The binder, an antibody Fv, covers a largely helical surface of a DUF3263 domain-containing protein from Williamsia. This surface joins the last helix and short tail of the sequence, which display arginine, tryptophan and methionine, to an earlier patch with a tyrosine and a glycine-rich loop. Every structure and binding outcome here is a prediction, and none comes from measurement.

Target sequence: MATSDTSAPVVSAAAVLAFGRRWSAYGGGPAEDIMVEFGWTSDRFFTELLQLLSTHPPGDLPAPVVASMIEVCRRRIWMGQ

Starting design: VH: QVQLVQSGAEVKKPGSSVKVSCKASGGTYSSYVISWVRQAPGQGLEWMGWINIKKGKKNYAQKFQGRVIITADESSNTAYMELNSLKSEDTAVYYCAKIERLEDPDIRGYEVEVLGIWGQGTMVTVSS VL: DIVLTQTPLSLPVSLGDQASISCRSSQSLSEGNPFNYLHWYLQKPGQSPKLLIYKTSNRFSGVPDRFSGSGSGTDFTLKISRVEAEDLGVYFCSQGDSKVRYTFGAGTKLELK

The predicted pose of the binder on its target:
């Protein structure tokens, strides 16, 4: 088999941020869409997004928007179902 | 068909403690977030705190901080609320309620959280 | 904490009347917060509270269409177009904030004259 690591899609930080940005005003997004797009549980997605926002926040987002997105991540992690 | 079944009524003396249980059953997944709400006779509803049974994460209403302890046993899918240093003012029905996510009918994927399933209530009477 | 103020506290009605219950929030709800919405619960005599209306205006499953909710910002209203006997009880408005801290209004008792 071709090296599966080189042929398999890699979830990019940009894709994670784009999804989070798109859904932040709506509570972070549905678990079904997260599974389809990333192959992750909600818990994993919001953990990854929280890490990105905490360490490499997008420069084009105002700080209050980033803070709001972080709050959404924390709520989704805390309430995880 | 999630159901919440609470422990039975209790009569307590001032200064003692009470521990009310709330067993969740009927779901296919283990992660439940249980909120505790009390109601004194003839009075309104007062939120006390919540716990995620699986993760153990919890939050308390400030009024009860230091007197309430909310715990969970994941293996039995049961949440507990313990209230210490009881006073006559703590006489109330204590409810557990499961937080439910409900989708907005107009915006696919937008869910809001409500107290959607309630236990039957546990009367706690504090009298000398 | 967000305080919810309900009026009236007691609402005597005759069956078939229209009823209107107000809930006023000490802070604007839903502004920049995707979780902080106004909900309504009904507690019938001797029963646990039950969800009636969620996110201002959406009827929960099984709730008759004579119930409607409306409002925005700080001012919210629950209306019953024609009161029936099974509608009697205490109505509570409620909200949860971003940290899942709930508050309730004091309740409005809908009762027969």
């Amino acid at each position: 088999m071709a090296t599966s690591d080189t042929s398999a899609p890699v979830v990019s930080a940009a894709a994670v941020l784009a999804f989070g940005r798109r859904w932040s005003a709506y509570g972070g997004g549905p678990a079904e869409d997260i599974m389809v797009e990333f192959g992750w549980t909600s818990d994993r997605f919001f953990t990854e997004l929280l890490q990105l926002l905490s360490t490499h926040p997008p420069g084009d987002l105002p700080a209050p928007v980033v803070a709001s997105m972080i709050e959404v991540c924390r709520r989704r992690i805390w309430m995880g179902q | 068909q999630v159901q919440l079944v609470q422990s039975g009524a209790e009569v307590k003396k001032p200064g003692s403690s009470v521990k009310v249980s709330c067993k969740a059953s009927g779901g296919t997944y283990s992660s439940y977030v249980i909120s505790w709400v009390r109601q004194a006779p003839g009075q309104g509803l007062e939120w006390m705190g919540w716990i995620n049974i699986k993760k153990g994460k919890k939050n308390y209403a400030q009024k009860f901080q230091g007197r309430v302890i909310i715990t969970a046993d994941e293996s039995s899918n049961t949440a507990y609320m313990e209230l210490n240093s009881l006073k006559s003012e703590d006489t109330a029905v204590y409810y557990c309620a499961k937080i439910e996510r409900l989708e907005d009918p107009d915006i696919r994927g937008y869910e809001v959280e409500v107290l959607g399933i309630w236990g039957q209530g546990t009367m706690v009477t504090v009298s000398s | 904490d967000i305080v919810l103020t309900q009026t009236p506290l007691s609402l005597p009605v005759s069956l078939g009347d229209q009823a209107s219950i107000s809930c006023r929030s000490s802070q604007s709800l839903s502004e920049g917060n995707p979780f902080n919405y106004l909900h309504w619960y009904l507690q019938k005599p001797g029963q646990s509270p039950k969800l009636l209306i969620y996110k201002t205006s959406n009827r929960f499953s099984g709730v008759p269409d004579r119930f409607s909710g409306s409002g925005s910002g700080t001012d919210f209203t629950l209306k019953i177009s024609r009161v029936e006997a099974e509608d009697l009880g205490v109505y509570f408005c409620s909200q949860g904030d971003s940290k899942v801290r709930y508050t309730f209004g004091a309740g409005t008792k809908l009762e027969l004259k």

Residues are numbered sequentially along each chain, not by an antibody scheme.

## Light-chain K99L

For light-chain K99L, the model expects binding to fall sharply. The lysine, in CDR-L3, only grazes target E71 and R75, yet the leucine mutant has no reliable pose. Losing a positive charge near E71 may matter, but such faint contacts do not explain so large a drop.

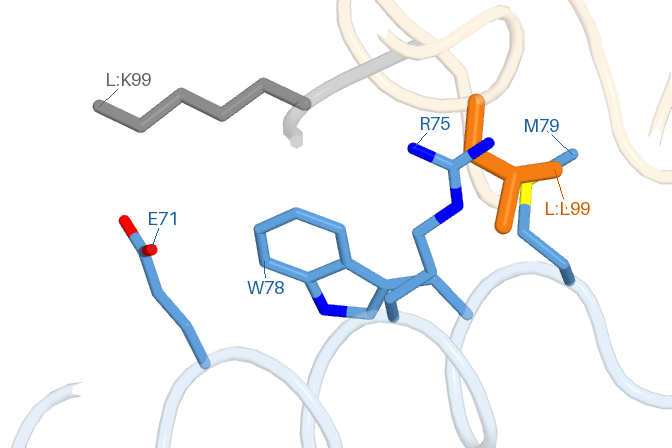
Light-chain K99L laid onto the earlier pose, with the old side chain gray, the new one orange, and target E71, R75, W78 and M79 blue. These views use one predicted model apiece and draw its polar contacts as dashes; the description keeps to bonds found in a majority of the models.

## Heavy-chain E113Q

Versus the best design so far, heavy-chain E113Q is predicted to bind far worse. This CDR-H3 glutamate forms a salt bridge with target R75. Glutamine has nearly the same shape but no charge, and the model cannot place the mutant with confidence, suggesting that the charge itself is needed.

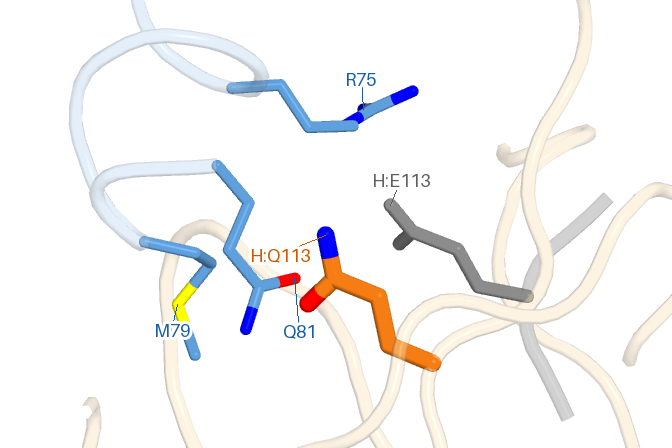
Heavy-chain E113Q with target R75, M79 and Q81.

## Heavy-chain K57I

Predicted consequence of heavy-chain K57I: stronger binding. Both side chains pack against target W78 from CDR-H2, but isoleucine probably offers the indole ring a firmer nonpolar surface than flexible, charged lysine does. Light-chain K99 also gains contact with W78. The mutation is kept.

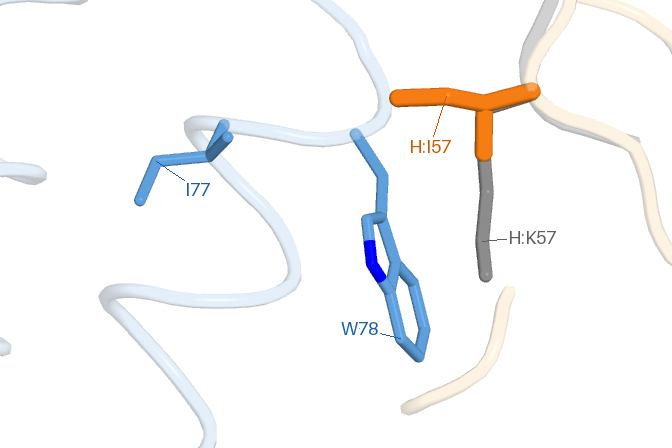
Heavy-chain K57I with target I77 and W78.

## Heavy-chain V33S

With heavy-chain V33S, the model expects binding to drop steeply. The CDR-H1 valine rests against target M79, and serine leaves no dependable pose. A small polar group is probably a poor partner for the hydrophobic methionine.

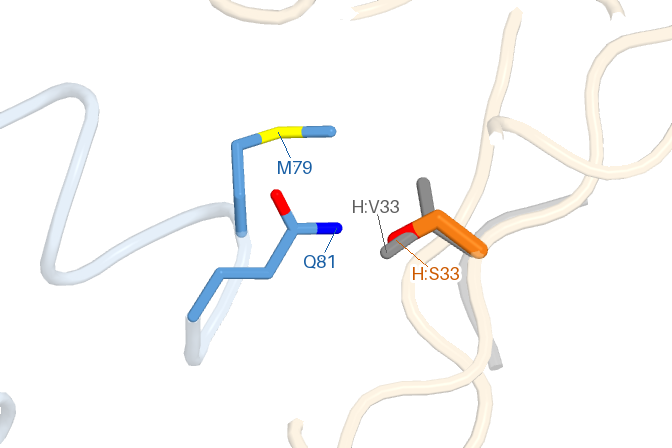
Heavy-chain V33S laid onto the earlier pose, with target M79 and Q81.

## Heavy-chain N52D

Against the best design so far, heavy-chain N52D is predicted to bind much worse. The CDR-H2 asparagine hydrogen-bonds to the backbone of target W78, while the aspartate mutant finds no trustworthy pose. Aspartate cannot donate a hydrogen bond, and its charge would likely clash with the carbonyls exposed at the helix end.

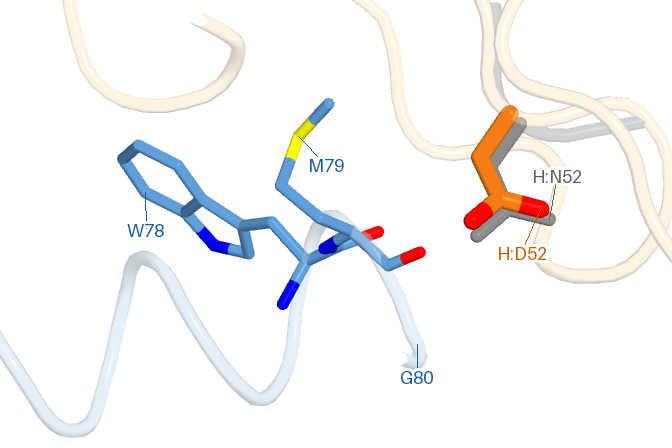
Heavy-chain N52D laid onto the earlier pose, with target W78, M79 and G80.

## Heavy-chain R101N

Predicted consequence of heavy-chain R101N: weaker binding. This CDR-H3 arginine lies near the like charge of target R76, and both packs against and hydrogen-bonds to target Q81. Asparagine removes the charge pairing and keeps both Q81 contacts, so the local changes do not explain the loss. Elsewhere, light-chain P34 leaves target Y26 and heavy-chain Y110 reaches target G27.

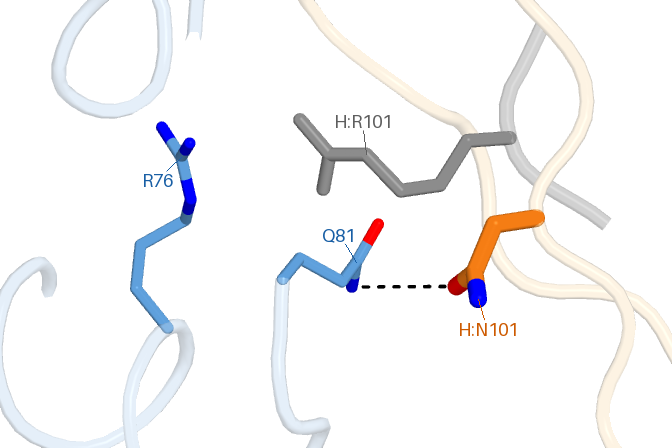
Heavy-chain R101N with target R76 and Q81.

## Heavy-chain Y110M

For heavy-chain Y110M, the model expects binding to rise. Methionine preserves this CDR-H3 position's packing on target Y26, and its flexible chain may fit more easily than a rigid ring. CDR-L1 adjusts too: light-chain F35 trades target G27 for E71, and light-chain P34 loses Y26. The mutation joins heavy-chain K57I in the best design so far.

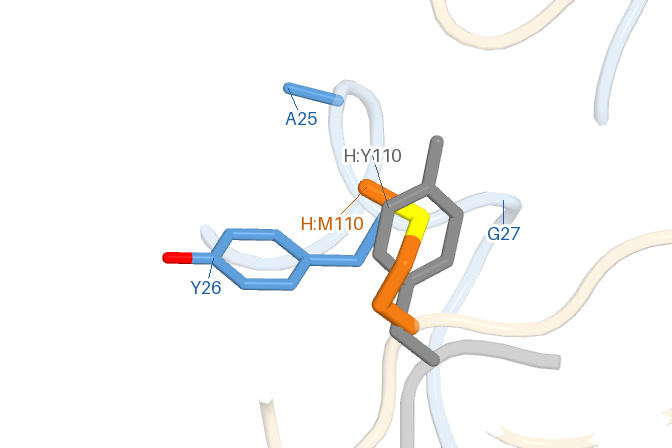
Heavy-chain Y110M with target A25, Y26 and G27.

## Light-chain V100D

Compared with the best design so far, light-chain V100D is predicted to bind far worse. The CDR-L3 valine packs against target R75 and M79. Aspartate holds no stable contact, even with the arginine, so this site appears to need a nonpolar surface. The pose moves, and the losses include the hydrogen bond from heavy-chain N52 to target W78.

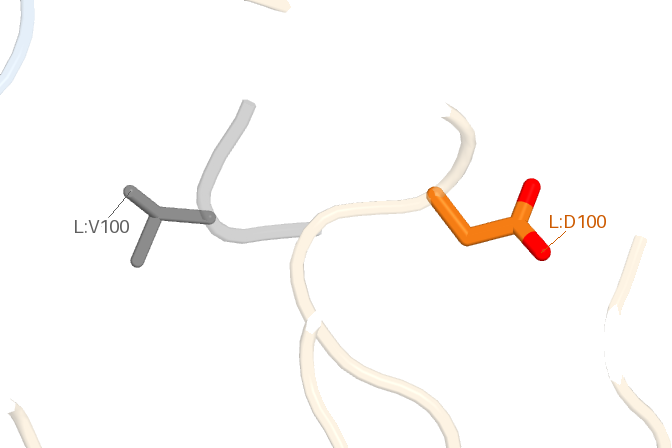
Light-chain V100D, with the old binder laid onto the new pose and no target residue close enough to draw.

## Heavy-chain V33G

Predicted consequence of heavy-chain V33G: weakened binding. Glycine gives up the contact with target M79. Heavy-chain R101 gains a hydrogen bond to that residue's backbone, but heavy-chain R108 loses its salt bridge with target D33. The drop is milder than with serine, so an empty space beside M79 may cost less than a hydroxyl there.

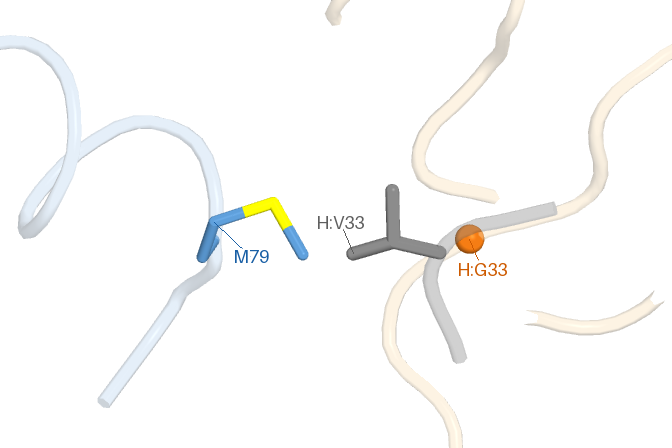
Heavy-chain V33G with target M79.

## Heavy-chain S31T

For heavy-chain S31T, the model expects binding to hold about steady. Serine and threonine both merely brush target G80 and Q81 from CDR-H1, so the added methyl seems to find little to do. Serine stays.

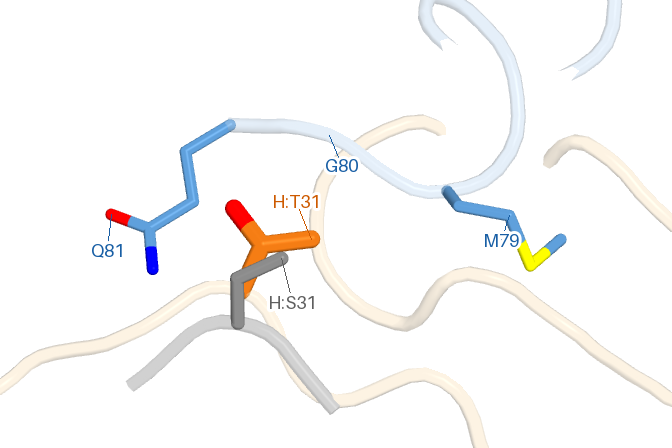
Heavy-chain S31T with target M79, G80 and Q81.

## Heavy-chain E113R

Versus the best design so far, heavy-chain E113R is predicted to bind far more weakly. It replaces the salt-bridge partner of target R75 with a bulky positive group, and no credible pose emerges. Repulsion may contribute, but neutral glutamine also fares badly, so the missing negative charge is the likely common cause.

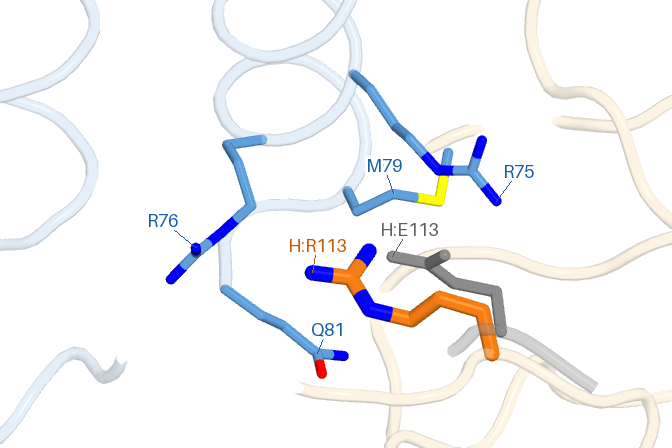
Heavy-chain E113R laid onto the earlier pose, with target R75, R76, M79 and Q81.

## Light-chain V100L

Predicted consequence of light-chain V100L: strengthened binding. Leucine keeps valine's contacts with target R75 and M79 and probably fills the space beside them better. The neighbors of M79 change: heavy-chain S31 hydrogen-bonds to its backbone and heavy-chain R101 packs against it, while heavy-chain W50 loses touch with it. Light-chain P34 also reaches target V72. The mutation is carried forward.

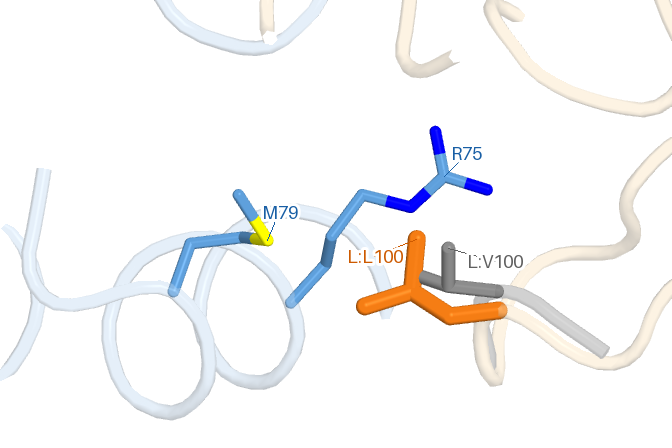
Light-chain V100L with target R75 and M79.

## Light-chain G32D

With light-chain G32D, the model expects binding to stay much the same. Neither residue makes a lasting contact with the target, which probably explains why this CDR-L1 position tolerates a charge. Glycine is retained.

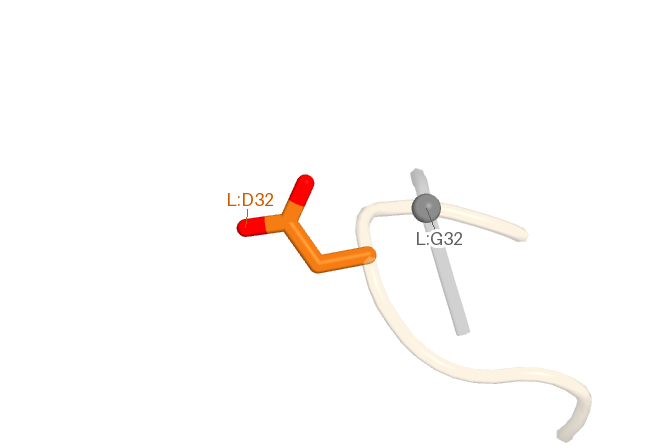
Light-chain G32D, with no target residue close enough to draw.

## Heavy-chain K55L

Relative to the best design so far, heavy-chain K55L is predicted to bind much worse. The CDR-H2 lysine forms a salt bridge with target D43 and a hydrogen bond to the backbone of target I77. Leucine can make neither and only skims target I77, W78 and G80 as the binder shifts. Unlike the nearby lysine replaced in heavy-chain K57I, this one appears to depend on its charged tip.

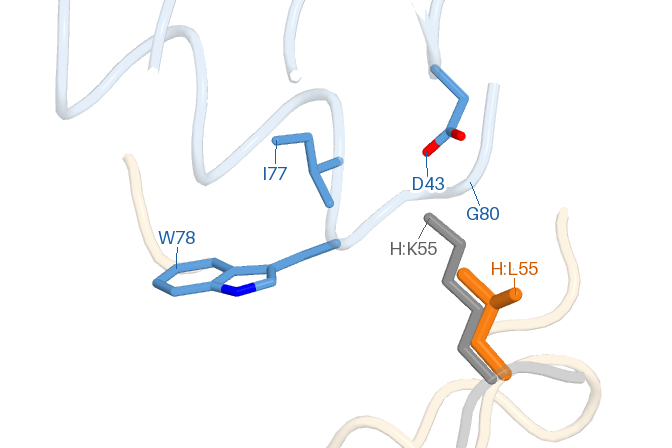
Heavy-chain K55L with target D43, I77, W78 and G80.

## Heavy-chain R101G

Predicted consequence of heavy-chain R101G: reduced binding. The arginine now packs against target R76, M79 and Q81, and glycine loses all three. Other CDR-H3 contacts change as well: heavy-chain M110 moves from target Y26 to G27, G29 and P30, and heavy-chain E111 loses its backbone hydrogen bond with Y26. Together with the asparagine mutant, this suggests that the long side chain is worth more than any repulsion from R76 costs.

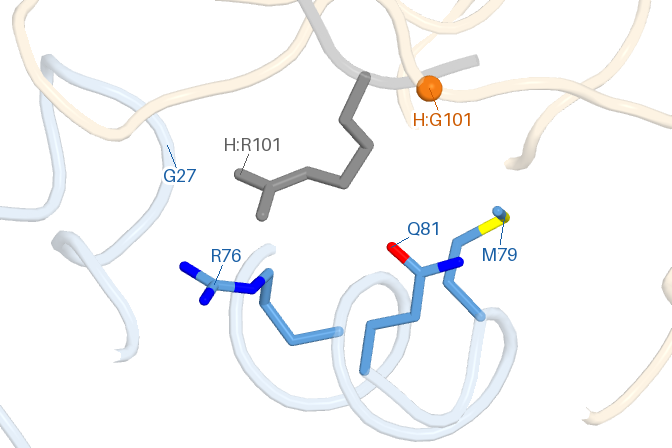
Heavy-chain R101G with target G27, R76, M79 and Q81.

## The resulting design

The best design overall carries heavy-chain K57I and Y110M and light-chain V100L. It is predicted to bind far better than the starting design, with a confidently modelled interface.

Final design: VH: QVQLVQSGAEVKKPGSSVKVSCKASGGTYSSYVISWVRQAPGQGLEWMGWINIKKGIKNYAQKFQGRVIITADESSNTAYMELNSLKSEDTAVYYCAKIERLEDPDIRGMEVEVLGIWGQGTMVTVSS VL: DIVLTQTPLSLPVSLGDQASISCRSSQSLSEGNPFNYLHWYLQKPGQSPKLLIYKTSNRFSGVPDRFSGSGSGTDFTLKISRVEAEDLGVYFCSQGDSKLRYTFGAGTKLELK

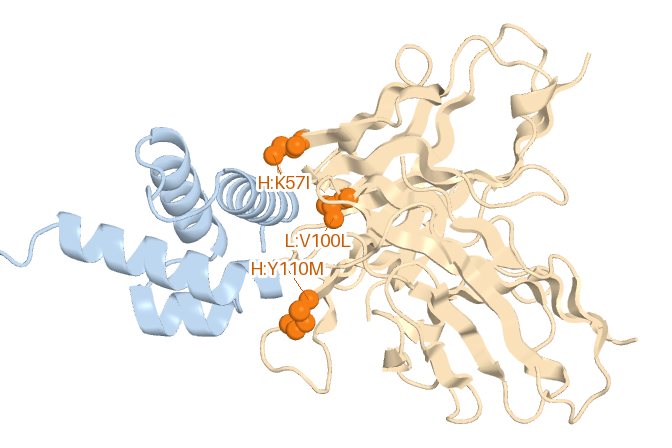
The whole final complex, with the target pale blue, the binder pale orange and the side chains that differ from the start as orange spheres.

## What this target wants

The predictions favor nonpolar packing around target W78 and M79: isoleucine at heavy-chain 57, valine at heavy-chain 33 and leucine at light-chain 100. Against target Y26, they prefer methionine to tyrosine at heavy-chain 110.

They also favor specific polar partners: heavy-chain E113 for target R75, heavy-chain K55 for target D43 and the I77 backbone, and heavy-chain N52 for the W78 backbone. Light-chain K99, which in the final model forms a salt bridge with target E71, is worth keeping, as is heavy-chain R101 despite its positive neighbor.

The changes to avoid, by these predictions, are removing those charges, shortening heavy-chain R101, shrinking heavy-chain V33, and placing aspartate at heavy-chain 52 or light-chain 100. Heavy-chain 31 and light-chain 32 each tolerate the one substitution tried, with no clear gain.